# Point mutations in a minibinder against a C40 family peptidase

The starting design was a helical minibinder of 67 residues, modelled against a C40 family peptidase from Roseobacteraceae.

Target sequence: MTFSSFVGIPHLDLGLTRAGADCYGLVWLVYAEALGVELPRHDCIVAAETPPAERAAHIAGGLASGPWRRVEQIRPFDLLLFNVRAQGDHVAVAVTPRLMLHNHARSQSAIVDFNVTPWPRRFAGAYRHESQ

Starting binder sequence: SLLSEIRKELKSENGAIFEFLLAELREAFRSGDAREYLKNIKENPQFQKYASVLEKFYEELKKLASQ

The two are predicted to dock like this:
């Protein structure tokens, strides 16, 4: 398995497959396929049009409980949280301490350097799964 | 030369991504998966521009392994 093999997945709201995934769905796929770890599915996220603040609240709720621990030094597979349209409304997977794998609307999954504008000012924290 | 091509890509605005792809290719080579890795690179819209340089690097890895 390579992180580069997860590039090019079309964005699909509530998607959890290589045929289509949203920002969280991509994290879910990486954990399932690369780590054999089953994260919770989108049970609390019902539609693409979920307001950014409501999506952010669901993400915050998920991160407030185990299995996630906030970390200061990023390692591969860490969940990265970003402020795009609301505080904490976008998630990605760390590939290296400076590269992330992410997907957002009307695009496809990509590896990007999150030390490059606009990502540094959007960064809201890194979290490590208890299995790691 | 290959070395100058690699240095040029490492100095580009996408140098961190290219460096990461070199590391992934080296890992795939050790695992016997380099050919499949390069095929996936060629088919990937984000990475296909690196295919020529990565293929040359793979050929150099093969030469070194045969010494």

On the binder's second helix, A16, I17 and F20 lay against a largely nonpolar target patch formed by F3, V95, T96, R98, L99 and I111. Binder E24 and Y37 met the target's N-terminal segment, while a binder loop carrying N44, Q46 and F47 sat over target V7. All structures and effects on binding described here were computed, not measured.

## Trial 1: P45K

P45K was predicted to improve binding and was carried forward. Neither proline nor lysine at this binder loop position kept a steady contact with the target, so the contacts did not explain the gain. Removing proline's backbone constraint may have let the loop settle more favorably.

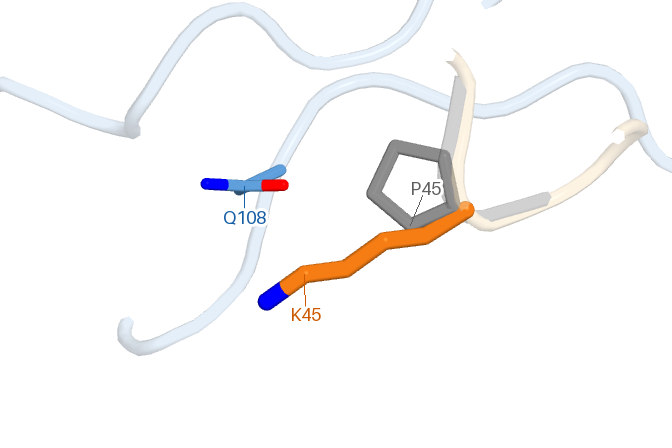
P45K near target Q108, with the old side chain in gray, the new one in orange and target residues in blue. Throughout, dashed lines are the polar contacts of just the one model drawn; only those that persist from model to model count as bonds in the text.

## Trial 2: F47L

Added to P45K, F47L came out ahead in the prediction and was kept. The phenylalanine in the binder loop had touched target S4, V7 and I111, whereas leucine touched only V7. Binder Q46 moved its hydrogen bond from the backbone of target I111 to that of S109. Binder I17 lost contact with target L99, and binder N44 stopped resting against V7. The smaller, still hydrophobic side chain may have allowed a better seating of the loop.

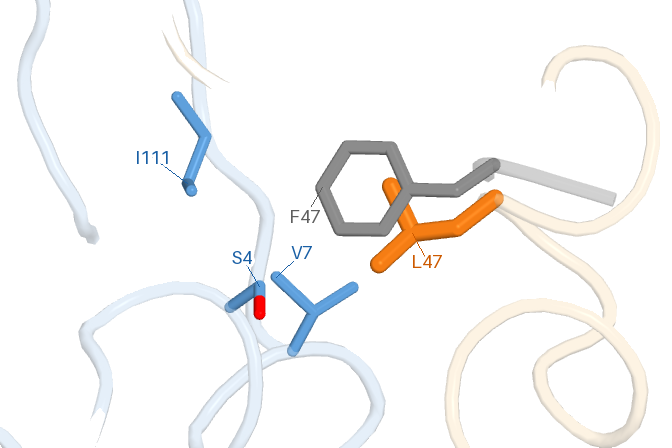
F47L with target S4, V7 and I111.

## Trial 3: A16P

A16P was predicted to be very harmful. Alanine in the binder's second helix had rested against target R98, and proline made no lasting target contact. Proline lacks a backbone NH and often disturbs helices, so a local distortion may have added to the loss.

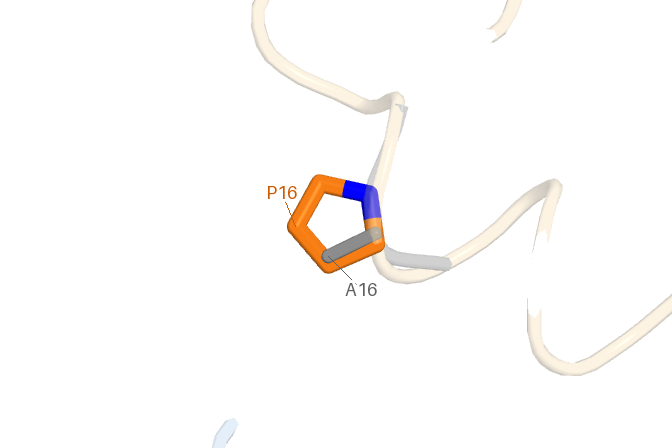
A16P, with the old binder laid onto the new pose and no target residue close enough to be drawn.

## Trial 4: V53I

V53I was predicted to be harmless but brought no clear gain, and it was not retained. Both residues, in the binder's fourth helix, had no consistent contact with the target, which fitted the small consequence of adding one carbon.

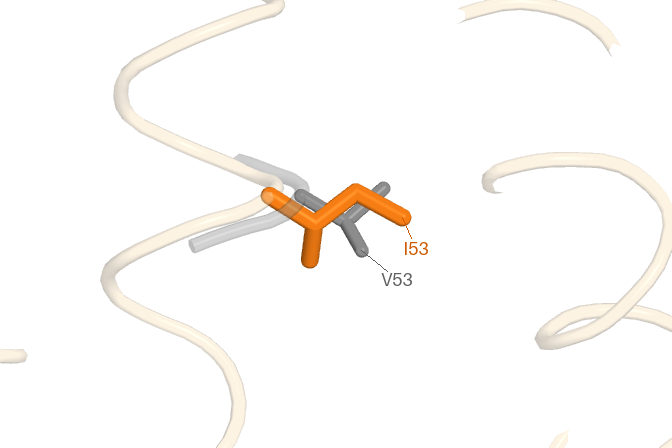
V53I, with no target residue close enough to be drawn.

## Trial 5: E24D

E24D fell far behind the best design so far in the prediction. From the binder's second helix, glutamate had touched target T2 and formed hydrogen bonds to the backbone of F3 and S4, as well as to the S4 side chain. The aspartate variant could not be placed reliably on the target. It kept the charge but was one methylene shorter, probably too short to reach these partners.

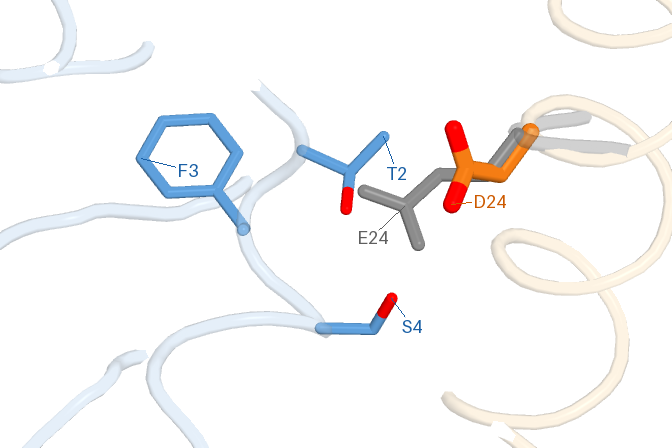
E24D with target T2, F3 and S4, the variant laid onto the earlier design's pose.

## Trial 6: Y37D

The prediction for Y37D was strongly impaired binding. Tyrosine in the binder's third helix had leaned against target T2. Aspartate kept that contact and added a hydrogen bond to target S4, so the contacts alone did not account for the result. Possible costs were the loss of the broad aromatic surface and a second negative charge near binder E24.

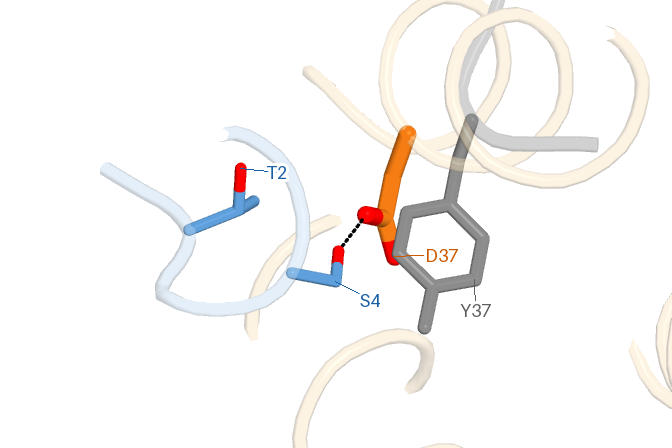
Y37D with target T2 and S4.

## Trial 7: E59V

E59V was about neutral in the prediction and was set aside. Neither side chain engaged the target steadily from the binder's fourth helix, which probably explained why exchanging a charged residue for a nonpolar one mattered so little.

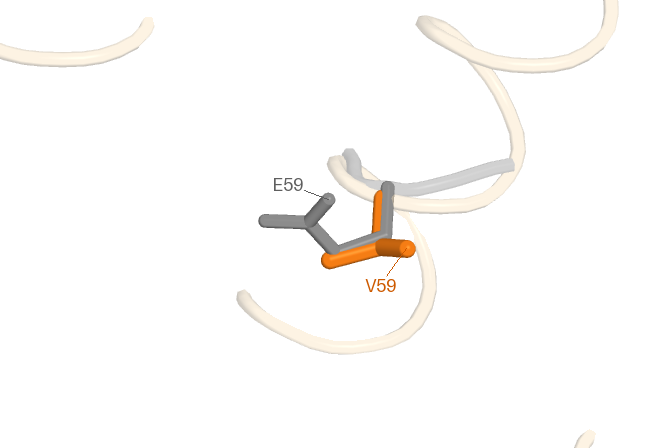
E59V, with no target residue close enough to be drawn.

## Trial 8: L47V

L47V was predicted to impair binding severely. Leucine had bridged from the binder loop to target V7, and with valine the binder's placement became uncertain. Valine is shorter and branches next to the backbone, so it may have fallen short of V7 or strained the loop.

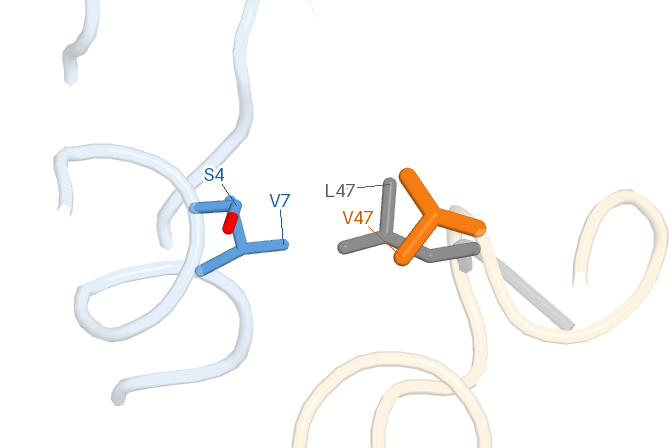
L47V with target S4 and V7.

## Trial 9: E24L

E24L came out far behind in the prediction and gave no dependable model of the complex. Leucine could not accept the hydrogen bonds that binder E24 had received from target F3 and S4. Those residues begin a helix, where exposed backbone NH groups typically favor a carboxylate over a hydrocarbon.

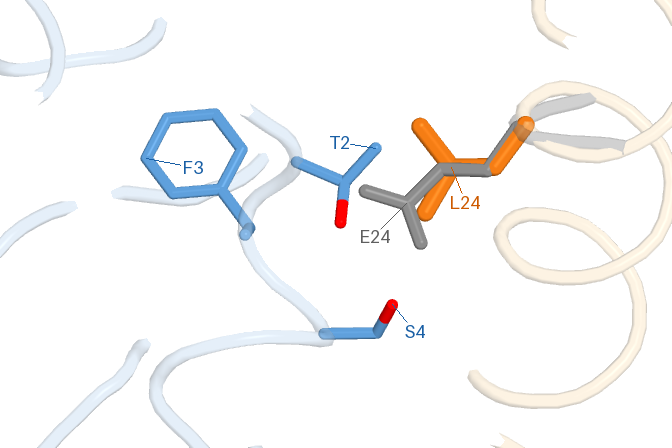
E24L with target T2, F3 and S4, the variant laid onto the earlier design's pose.

## Trial 10: F20W

F20W was predicted to be highly harmful. In the best design so far, this phenylalanine on the binder's second helix lay against target F3, V95, T96, L99 and I111. Tryptophan kept most of these neighbors but exchanged T96 for S4. Its larger ring may have crowded the patch, including the segment held by binder E24.

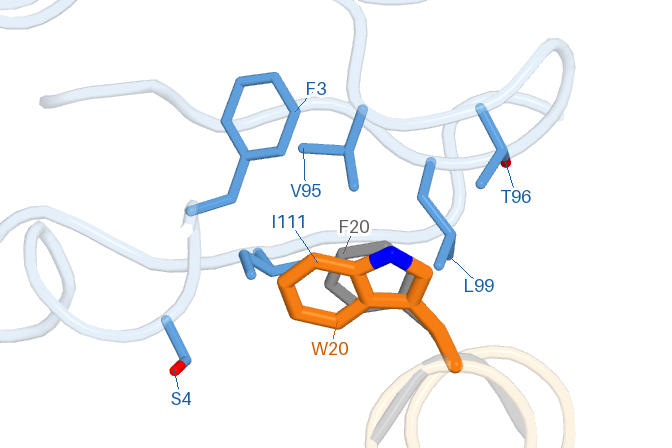
F20W with target F3, S4, V95, T96, L99 and I111.

## Trial 11: Q46S

With Q46S, predicted binding was greatly impaired. Glutamine in the binder loop had both touched target V7 and hydrogen-bonded to the backbone of S109. Serine lost these interactions and bonded to target Q108 instead. The short hydroxyl side chain apparently lacked the reach to tie the loop to the strand's backbone.

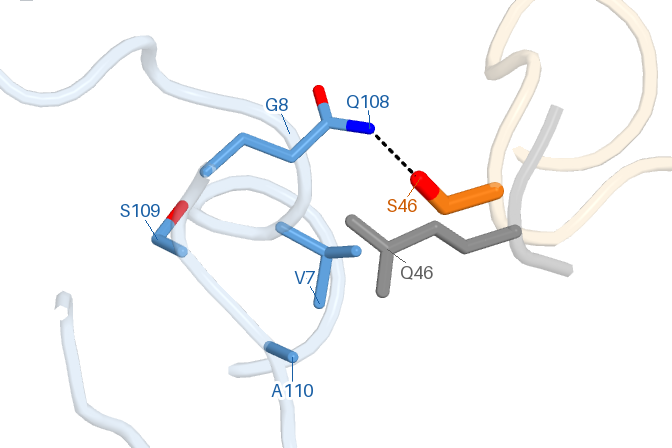
Q46S with target V7, G8, Q108, S109 and A110.

## Trial 12: N44M

N44M ended far behind in the prediction. In the best design so far, this asparagine in the binder loop formed a hydrogen bond to the backbone of target V7. The methionine variant had no trustworthy position on the target. Losing the amide probably removed that link, and may also have changed the loop's shape.

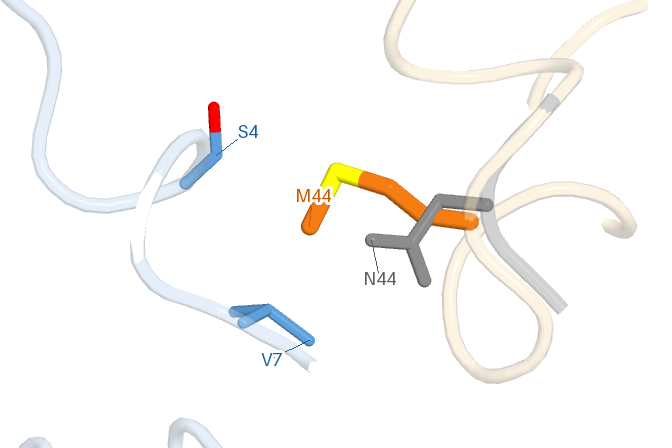
N44M with target S4 and V7, the variant laid onto the earlier design's pose.

## Trial 13: L47M

L47M was predicted to be harmful, though less so than L47V. Methionine kept leucine's contact with target V7 and also touched S4, so lost contacts were not the explanation. Its flexible, unbranched chain may have fitted less firmly than leucine's compact one.

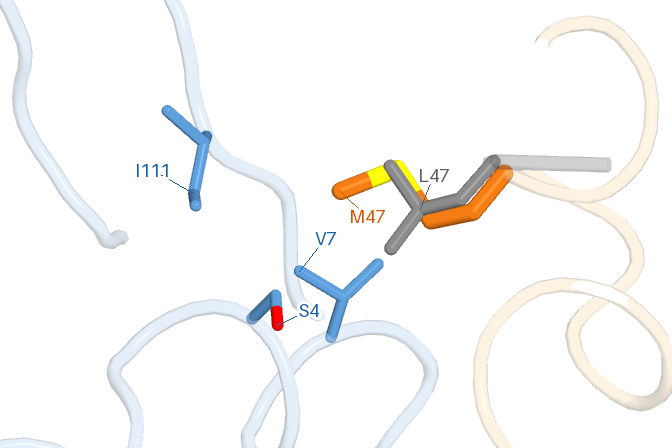
L47M with target S4, V7 and I111.

## Trial 14: E24Y

E24Y was predicted to impair binding sharply, and the binder's location was left unresolved. Tyrosine offered a hydroxyl, but at the end of a bulky, uncharged ring that was unlikely to reproduce glutamate's hydrogen bonds to target F3 and S4.

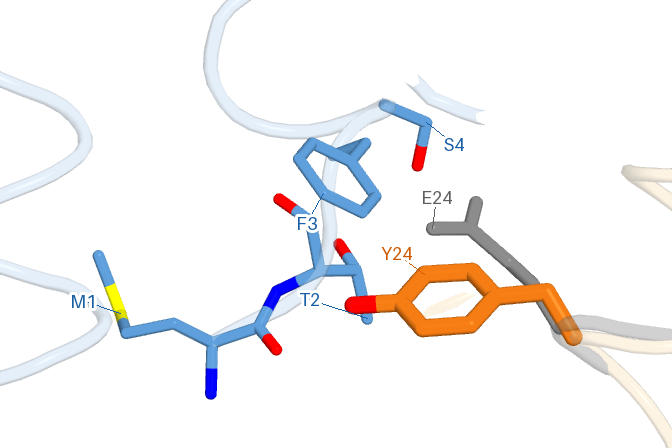
E24Y with target M1, T2, F3 and S4, the variant laid onto the earlier design's pose.

## Trial 15: E24N

The prediction put E24N far behind, again without a reliable binding arrangement. Asparagine can form hydrogen bonds, but it had neither the length nor the charge with which binder E24 had engaged target F3 and S4. Polarity alone appeared insufficient.

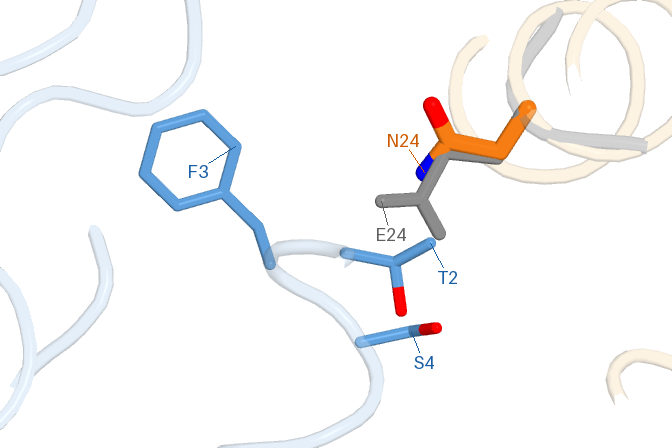
E24N with target T2, F3 and S4, the variant laid onto the earlier design's pose.

## Trial 16: E24W

E24W was predicted to be very harmful, and the modelled complex was uncertain. Tryptophan's ring NH donates a hydrogen bond, whereas the backbone NH groups of target F3 and S4 call for an acceptor. Like the other replacements, it presumably failed to put a carboxylate within their reach.

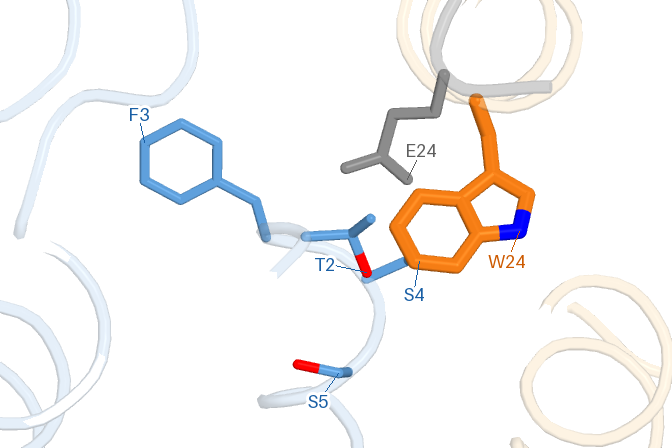
E24W with target T2, F3, S4 and S5, the variant laid onto the earlier design's pose.

## Trial 17: F20L

F20L was predicted to be helpful and joined P45K and F47L in the best design so far. Leucine kept phenylalanine's contacts with target V95, L99 and I111 and gave up F3 and T96, while binder A16 gained a contact with target L99. Together with F20W, this suggested a patch with limited room, where a smaller hydrophobic residue let the helix sit more snugly.

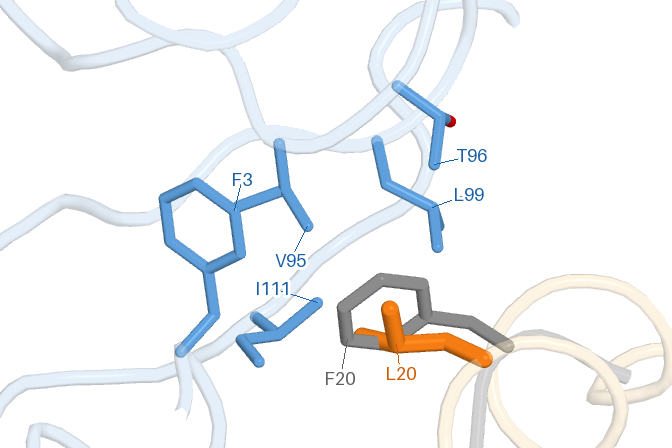
F20L with target F3, V95, T96, L99 and I111.

## Trial 18: Q46T

Q46T came out far behind in the prediction. Threonine preserved the binder loop's contact with target V7 but, like serine, bonded to Q108 in place of the S109 backbone. Both variants lost that backbone bond, which suggested that it mattered and that touching V7 could not compensate.

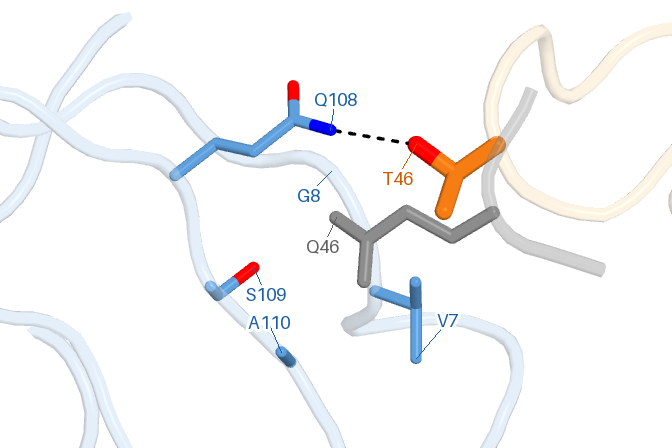
Q46T with target V7, G8, Q108, S109 and A110.

## The resulting design

The best design overall came from trial 17 and carried F20L, P45K and F47L. It was far ahead of the starting design in predicted binding, with a confidently modelled interface.

Final binder sequence: SLLSEIRKELKSENGAIFELLLAELREAFRSGDAREYLKNIKENKQLQKYASVLEKFYEELKKLASQ

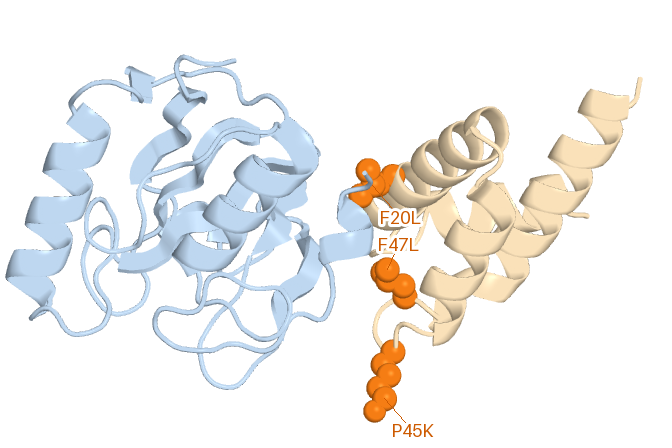
The final complex, with the target in pale blue, the binder in pale orange and the side chains of F20L, P45K and F47L as orange spheres.

## What the predictions favored for this target

The predictions favored medium-sized hydrophobic side chains on the target's nonpolar surface. Binder L20 covered V95, L99 and I111, flanked by binder A16 against R98 and L99 and by the unvaried I17 against I111. Binder L47 rested on target S4 and V7 in the final model. Leucine did better than the aromatic residues tried at both 20 and 47, and better than valine or methionine at 47.

They also favored polar side chains able to reach the target's backbone: binder E24 to F3 and S4, N44 to V7, and Q46 to S109. Every replacement tried at these positions was predicted to be very harmful, including the conservative E24D. Tyrosine was preferred to aspartate at binder position 37, beside target T2.

Proline was best avoided at binder position 16, and lysine did better than proline at 45, while the mutations at 53 and 59 made little difference. Across the trials, a new contact or hydrogen bond did not guarantee better predicted binding; the fit of each side chain and the preservation of those backbone bonds appeared to matter more.